# A minibinder against a Thermoplasmata cyclophilin TM1367-like domain

The starting design is a 64-residue minibinder that lays two helices and its N-terminal loop against a cyclophilin TM1367-like domain-containing protein from Thermoplasmata. All structures and effects on binding described here are computed, not measured.

Target sequence: MDILCDVDGGISLKIRVREDATPTTEALLSALPFEGCASRWGDEVYFGAPFHTLLEEDARADMDVGEVAYWPDGDALALFFGKTPASIDDRPRAYSKCNVVGRMVSDPTILGAVRPGTRIRLSRL

Starting binder sequence: PPPRFISAAAVREAMRELLEDYREEKGSKDSEDVRRLVESFAEHHNDPEAREEIERALEEFLAQ

In silico complex, binder last:
């Protein structure tokens, strides 16, 4: 299932939710639509999620470019598009373990233009 | 940046996991490389207890 991510300033991209349902993907889809304010942490954009789930068995901090994950420690969704302050190499790395919910199927490098405080909205396609 | 209300214990765990992942991926350590990584991770930690936990974890890792 694909969902829409709109960022103020004309940025729009699609997120493909992982096919295997998890408590986190179910919470995400049930909460749509919702808005948050973007924060930046290197090549990561994150914003508040209006739900809370626990760390899942496949949670990890190592990410791939384009992955979207829920971060329980901050109750946030994170969009990874490159190195973060926690990266060990050129790949994204979250601050701490996250539950992966999907991938951006649009080019995620467009997120480099997002400034802190920018409004983000997630909705069904 | 770290969660607004992250405890010192959670900072310690996040740092421990980062350093363990570093060891597994690099196979050895370069103390200058490790110090740069830790400083990058710590950039937005302004709380003294959090910074103390980060420094302690770095010292322990380098002493191994």
């Amino acid at each position: 299932m694909d969902i829409l991510c709109d960022v103020d300033g004309g940025i729009s991209l699609k997120i493909r939710v992982r096919e295997d349902a998890t408590p986190t993907t179910e919470a995400l889809l049930s909460a749509l639509p919702f808005e948050g304010c973007a924060s930046r942490w290197g090549d990561e954009v994150y914003f508040g999620a209006p739900f809370h789930t626990l760390l899942e068995e496949d949670a990890r901090a190592d990410m791939d470019v384009g992955e979207v994950a829920y971060w329980p420690d901050g109750d946030a969704l994170a969009l990874f598009f490159g190195k973060t302050p926690a990266s060990i190499d050129d790949r994204p790395r979250a601050y701490s373990k996250c539950n992966v919910v999907g991938r951006m199927v649009s080019d995620p490098t467009i997120l480099g233009a997002v400034r802190p405080g920018t409004r983000i909205r997630l909705s069904r396609l | 940046p770290p969660p607004r209300f992250i405890s010192a214990a959670a900072v310690r765990e996040a740092m421990r996991e980062l350093l363990e992942d570093y060891r597994e991926e690099k196979g050895s350590k370069d103390s200058e490389d490790v110090r740069r990584l830790v400083e990058s991770f710590a950039e937005h930690h302004n709380d003294p207890e959090a910074r103390e936990e980060i420094e302690r974890a770095l010292e322990e890792f380098l002493a191994q």

The binder's Pro2, Pro3, Ile6, Ala14, Phe41 and His45 gather around target Tyr95. Its Leu18 and Tyr22 rest on target Ile88, while its Asp21 and Glu25 form salt bridges with target Arg93 and Arg91, respectively. Each step mutates the incumbent, the best design so far, and is compared with it.

## Step 1: Phe41 to Tyr

Binder Phe41, in helix 2, packs against target Ala86 and Tyr95 and shares a backbone hydrogen bond with Pro85. Changing it to Tyr is predicted to impair binding. The model finds no reliable pose, perhaps because this nonpolar site cannot accommodate an added hydroxyl.

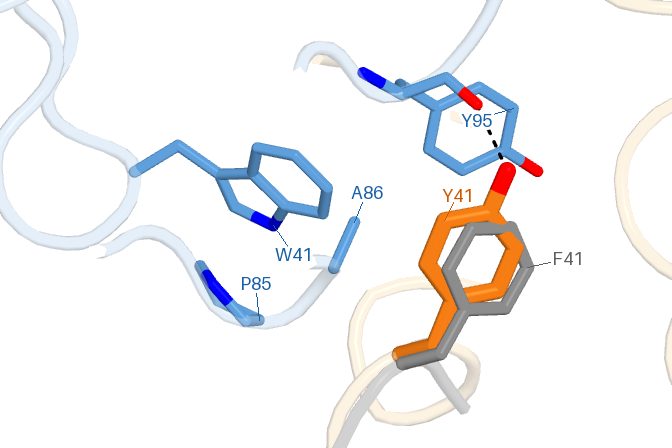
Phe41 to Tyr near target Trp41, Pro85, Ala86 and Tyr95, with the old side chain gray, the new one orange and target residues blue. Here and below, any dashes link polar atoms that lie close in one sampled model; the text follows the consensus of the predictions, so the two can differ.

## Step 2: Glu17 to Arg, Leu18 to Tyr

In helix 1, Glu17 grazes target Arg93 and Lys97, and Leu18 packs on Ile88 and Arg93. With Arg and Tyr in their places, predicted binding is much weaker. The pose becomes uncertain. Charge repulsion at 17 or crowding at 18 could be responsible.

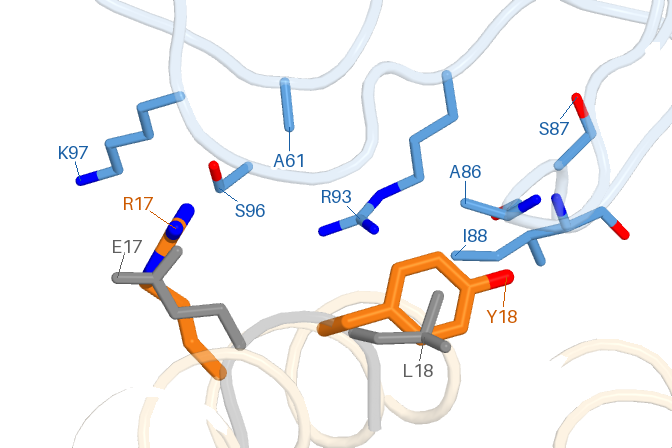
Glu17 to Arg and Leu18 to Tyr, overlaid on the earlier pose near target Ile88, Arg93 and Lys97.

## Step 3: Val11 to Leu, Glu25 to Gln

Val11 only brushes target Tyr95, whereas Glu25 pairs with Arg91 despite lying near the acidic Asp89. This variant is far less likely to bind, by the model. No dependable pose emerges. Gln cannot form the salt bridge, though the larger Leu may also contribute.

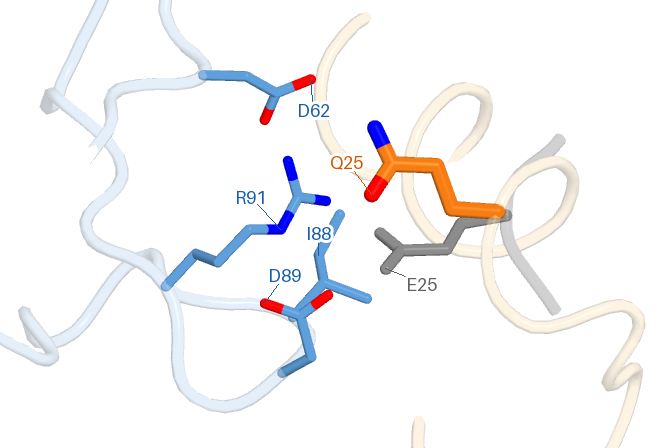
Glu25 to Gln, overlaid on the earlier pose near target Asp89 and Arg91.

## Step 4: Pro3 to Leu, Glu17 to Lys

Pro3, in the N-terminal loop, lies against target Trp71, Asp73 and Tyr95, and Glu17 sits at the rim. Together the mutations are expected to hurt. The binder has no clear placement. Lys may be repelled by target Arg93 and Lys97, but its effect is not isolated.

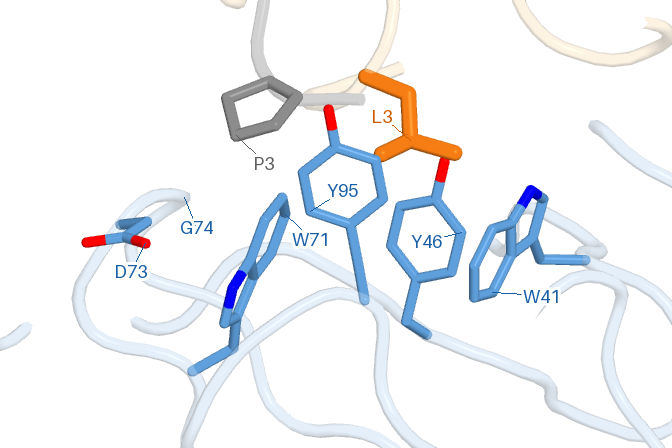
Pro3 to Leu near target Trp71, Asp73 and Tyr95.

## Step 5: Glu17 to Gln, Glu25 to Ala

These mutations neutralize the glutamates beside target Arg93 and Arg91. They are expected to reduce affinity. Gln17 still skims Arg93, and Ala25 hardly reaches Ile88. Binder Leu18 leaves Ile88, while Lys26 and Leu37 engage it and His44 meets target Trp41. These gains apparently fail to offset the losses, which include the Arg91 salt bridge.

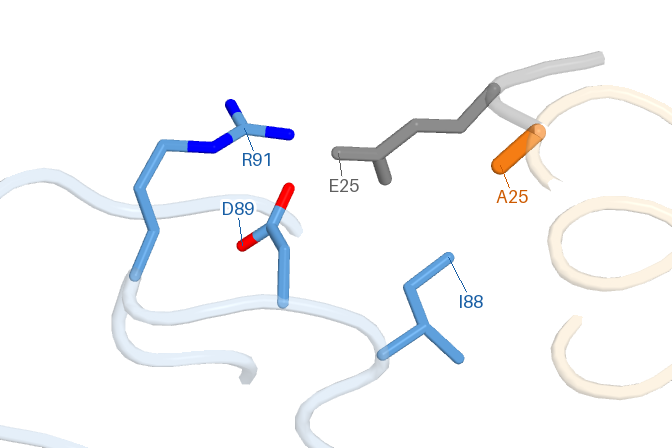
Glu25 to Ala near target Ile88, Asp89 and Arg91.

## Step 6: Phe5 to Gln

Phe5, in the N-terminal loop, makes no lasting contact with the target. Replacing it with Gln is predicted to improve binding, and this variant becomes the incumbent. Gln5 also stays clear of the target, and binder Pro3 loses its contact with Asp73. The contacts do not explain the gain.

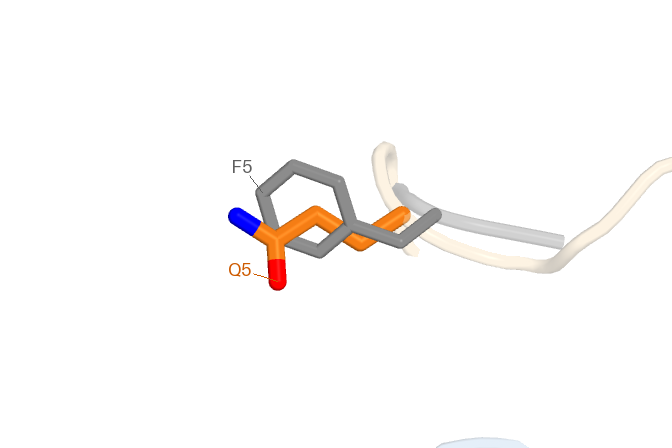
Phe5 to Gln, with no target residue close enough to draw.

## Step 7: Leu18 to Phe, Glu25 to Arg

Leu18 and Glu25 both touch target Ile88 in the incumbent, with Leu18 also on Arg93 and Glu25 paired to Arg91. The double mutation is expected to reduce affinity sharply. The model cannot settle on a pose. Arg25 would set a positive charge against Arg91, and Phe18 may be too bulky.

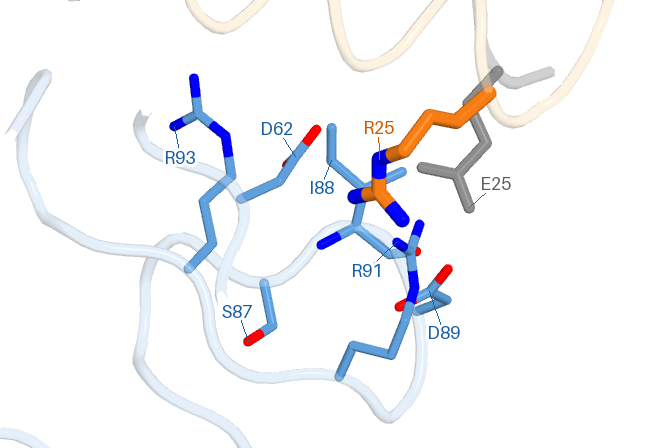
Glu25 to Arg, overlaid on the earlier pose near target Ile88, Asp89 and Arg91.

## Step 8: Leu18 to Phe

Here Leu18, lying on target Ile88 and Arg93, changes alone. Predicted binding is again much weaker. Phe is enough by itself to unsettle the pose. As with Tyr, a rigid ring probably fits poorly in the space that leucine fills.

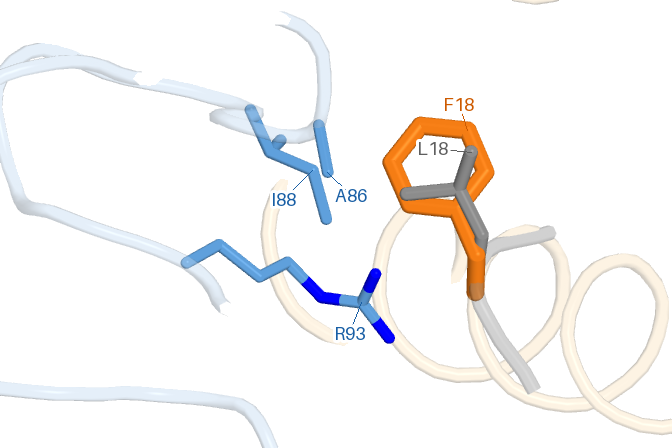
Leu18 to Phe, overlaid on the earlier pose near target Ala86, Ile88 and Arg93.

## Step 9: Ser40 to Asp

Ser40, in helix 2, touches target Pro85 and hydrogen-bonds to its backbone. Asp here is expected to hurt. It scarcely contacts Pro85, and binder Glu25 slips off Ile88. A carboxylate cannot donate a hydrogen bond and is probably a poor neighbor for a backbone carbonyl.

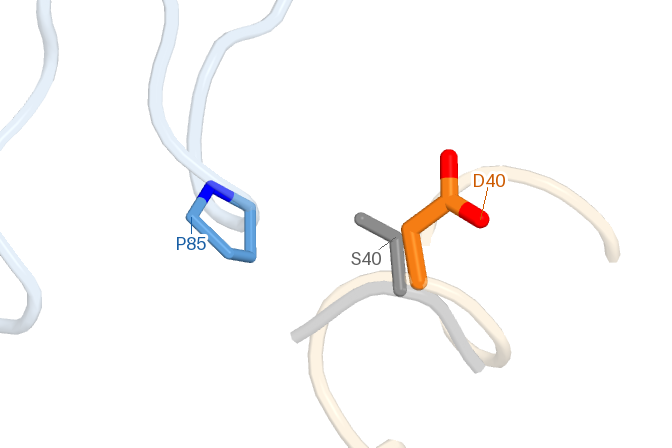
Ser40 to Asp beside target Pro85.

## Step 10: Glu43 to Arg

Glu43 sits in helix 2 without a steady target partner. The Arg variant is less likely to bind, by the model. Arg43 finds no partner either, although binder His44 now packs on target Trp41. The contacts offer no clear reason for the decline.

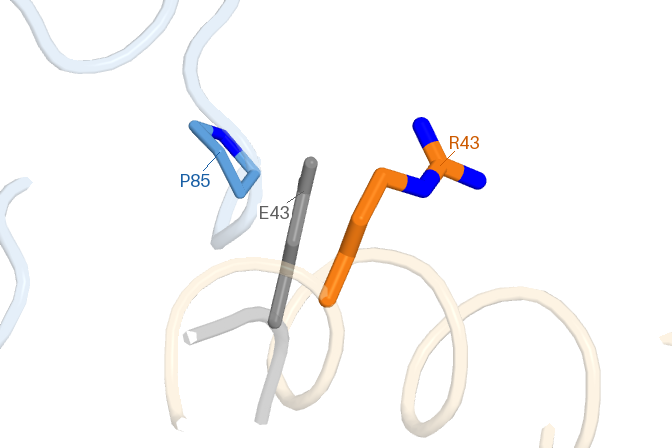
Glu43 to Arg near target Pro85.

## Step 11: Tyr22 to Arg

Tyr22, in helix 1, covers target Ile88. Arg in its place is predicted to impair binding severely. No convincing pose remains. A flexible, charged side chain is probably a poor substitute for a ring over this hydrophobic residue.

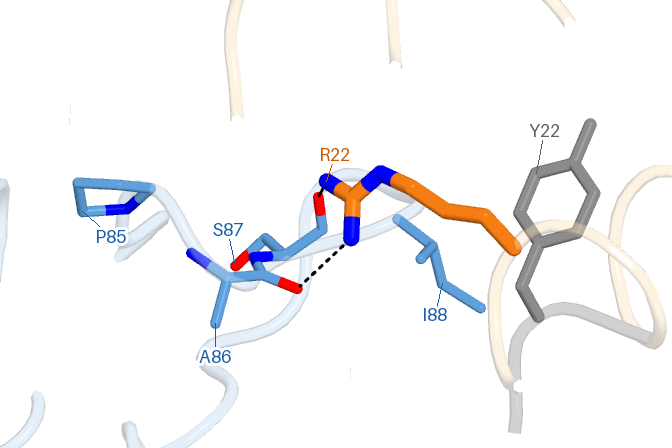
Tyr22 to Arg near target Ala86, Ser87 and Ile88.

## Step 12: Leu18 to Asp, Phe41 to Trp

Leu18 contacts target Ile88 and Arg93, while Phe41 in the incumbent contacts target Trp41, Ala86 and Tyr95. Changing both is expected to hurt badly. The binder's position is left unresolved. Asp would put a charge against nonpolar surface and Trp may overfill its site, so either could be the cause.

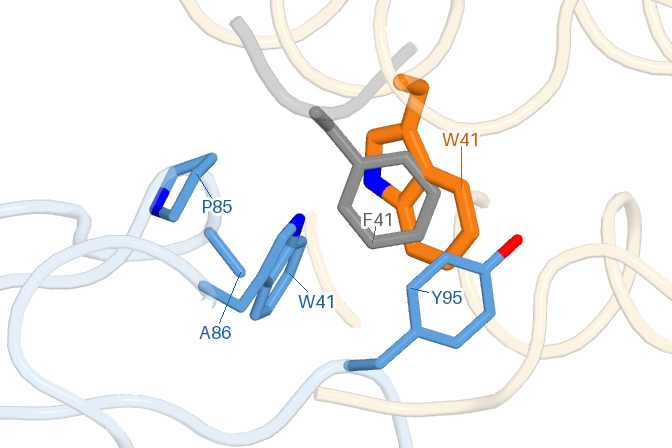
Phe41 to Trp, overlaid on the earlier pose near target Trp41, Pro85, Ala86 and Tyr95.

## Step 13: Ala10 to Pro, Ser40 to Thr

Ala10, in helix 1, has no persistent target contact, and Ser40 hydrogen-bonds to target Pro85. With Pro and Thr, predicted binding is weaker. Pro10 remains off the target, and Thr40 packs on Pro85 without the hydrogen bond. Binder Ile6 leaves Tyr95 and Leu18 moves from Ile88 to Ala86, while Leu37 reaches Ile88 and Pro2 meets target Trp41. Proline may disturb the helix, or Thr may shift the packing.

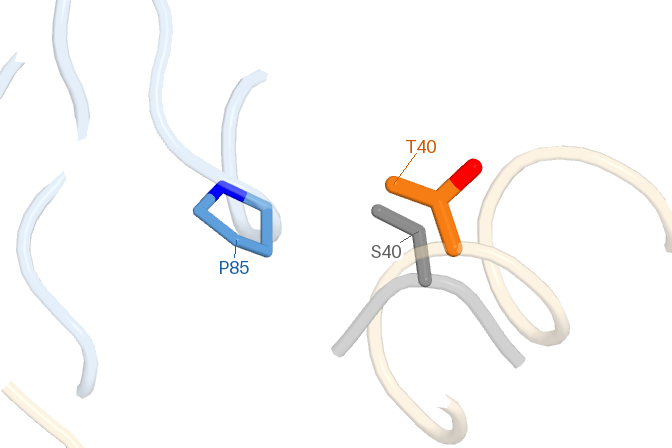
Ser40 to Thr beside target Pro85.

## Step 14: Leu18 to Val, Tyr22 to Phe

Both binder residues pack on target Ile88, and Leu18 also on Arg93. Trimming them is expected to reduce affinity. Phe22 stays on Ile88, but Val18 keeps only Arg93. Binder Leu37 picks up Ile88, and His44 picks up target Trp41. Valine may be too short, though the missing Tyr hydroxyl could also matter.

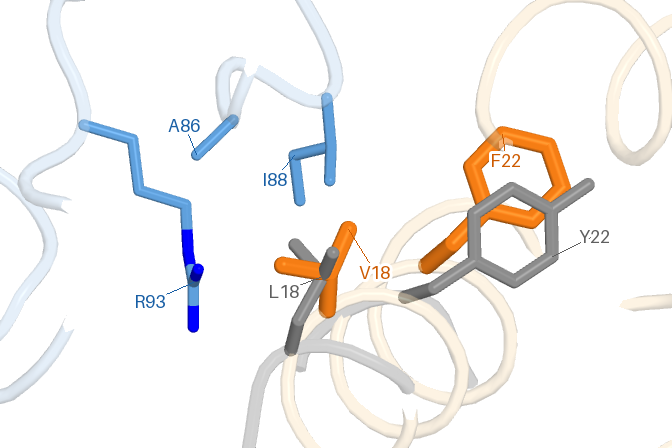
Leu18 to Val and Tyr22 to Phe near target Ala86, Ile88 and Arg93.

## Step 15: Phe41 to Arg

Binder Phe41 nestles among target Trp41, Ala86 and Tyr95. With Arg there, the design is far less likely to bind, by the model. It has no trustworthy pose. Taken with the Tyr and Trp variants, this suggests a site suited to a nonpolar ring no larger than Phe.

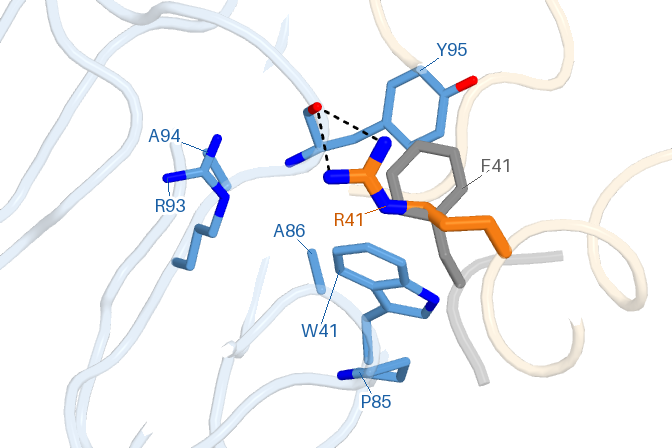
Phe41 to Arg near target Trp41, Ala86, Arg93 and Tyr95.

## Step 16: Pro3 to Tyr

In the incumbent, Pro3 packs on target Trp71. Tyr leaves predicted binding essentially unchanged, and Pro is retained. Tyr3 touches both Trp71 and Tyr95, so this loop position appears to tolerate a ring without profiting from the extra contact.

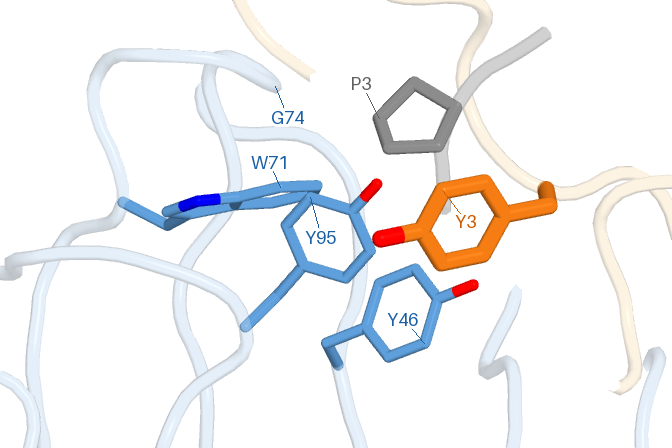
Pro3 to Tyr near target Tyr46, Trp71 and Tyr95.

## Step 17: Leu37 to Phe, His44 to Phe

In helix 2, Leu37 lightly touches the target loop from Pro85 to Ile88, and His44 has no stable contact. The pair is expected to enhance affinity, and both mutations enter the incumbent.

Phe37 packs on target Ala86 and Ile88, and Phe44 on Trp41, Trp71 and Tyr95. Binder Lys26 gains a hydrogen bond to the Ile88 backbone, Leu18 reaches Ala86, and Pro3 replaces Pro1 on Tyr46. Ser40 loses its hydrogen bond, which therefore seems dispensable. The rings probably bury underused hydrophobic surface, though neither is tested alone.

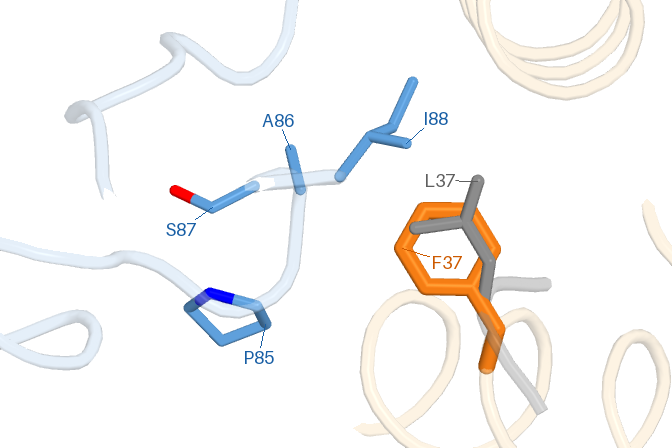
Leu37 to Phe against target Pro85, Ala86, Ser87 and Ile88.

## Step 18: Glu17 to Asp

Glu17 makes glancing contact with target Arg93 and Lys97. The shorter Asp is expected to help, and is carried forward. It touches the same residues just as lightly, and binder Pro3 comes off Tyr46. Keeping a negative charge plausibly suits these basic neighbors, but the contacts do not show why Asp does better than Glu.

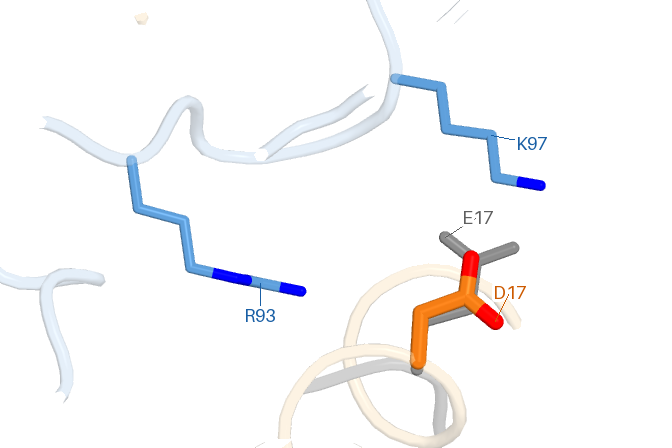
Glu17 to Asp near target Arg93 and Lys97.

## Step 19: Pro2 to Thr, Val11 to Ala

Pro2 now packs on target Trp41 and forms a backbone hydrogen bond with Tyr46, while Val11 brushes Tyr95. With Thr and Ala, predicted binding is stronger, giving a new incumbent. Thr2 just grazes Gly48, Ala11 still brushes Tyr95, and binder Pro1 settles on Gly48, Ala49 and Pro50. Removing a proline may let the loop reposition, but the contribution of Ala11 cannot be separated.

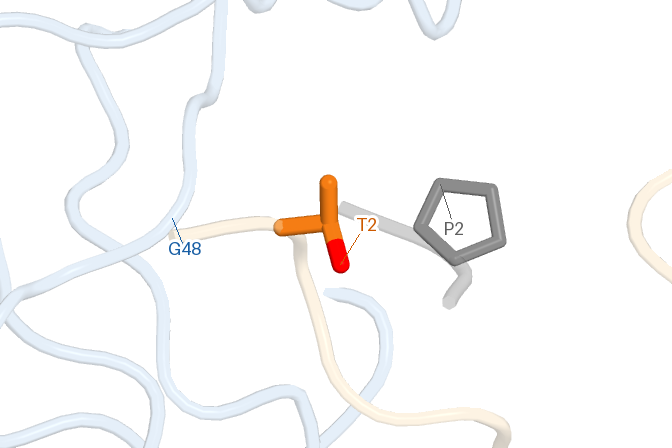
Pro2 to Thr near target Gly48, with the old binder overlaid on the new pose.

## The final design

The best design overall is that of step 19, which carries Thr2, Gln5, Ala11, Asp17, Phe37 and Phe44. Its predicted binding is much stronger than at the start, and its interface is modelled with confidence.

Final binder sequence: PTPRQISAAAAREAMRDLLEDYREEKGSKDSEDVRRFVESFAEFHNDPEAREEIERALEEFLAQ

Its N-terminal loop sits differently. Binder Pro3 lies on target Tyr46, Phe47, Gly48 and Ala76, and Ile6 on Trp71, Asp73 and Tyr95. Binder Arg4 forms a salt bridge with Asp75 and hydrogen bonds with the backbone of Pro72 and Gly74.

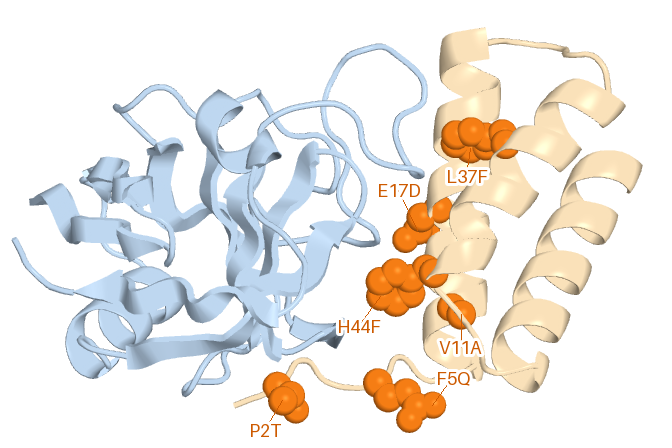
The final complex, with the target pale blue, the binder pale orange and side chains that differ from the start as orange spheres.

## What this target wants from a binder

The predictions favor close nonpolar packing on two patches. Around target Trp41, Trp71 and Tyr95, they favor Phe at binder positions 41 and 44, supported by Ile6, Ala14 and a hydrogen bond from His45 to Tyr95. On the Ala86 to Ile88 loop, they favor Leu at 18 and aromatic rings at 22 and 37.

At the edge, they favor acidic binder residues facing the target's basic ones: Asp17 near Arg93 and Lys97, Asp21 with Arg93, and Glu25 with Arg91. The N-terminal loop appears more adaptable.

They argue against enlarging Leu18 or Phe41, putting Arg at 22, 41 or 43, and putting Asp at 40. Variants that shorten Leu18 or remove the negative charge at 17 or 25 are also predicted to bind more weakly, although each of those carries a second mutation.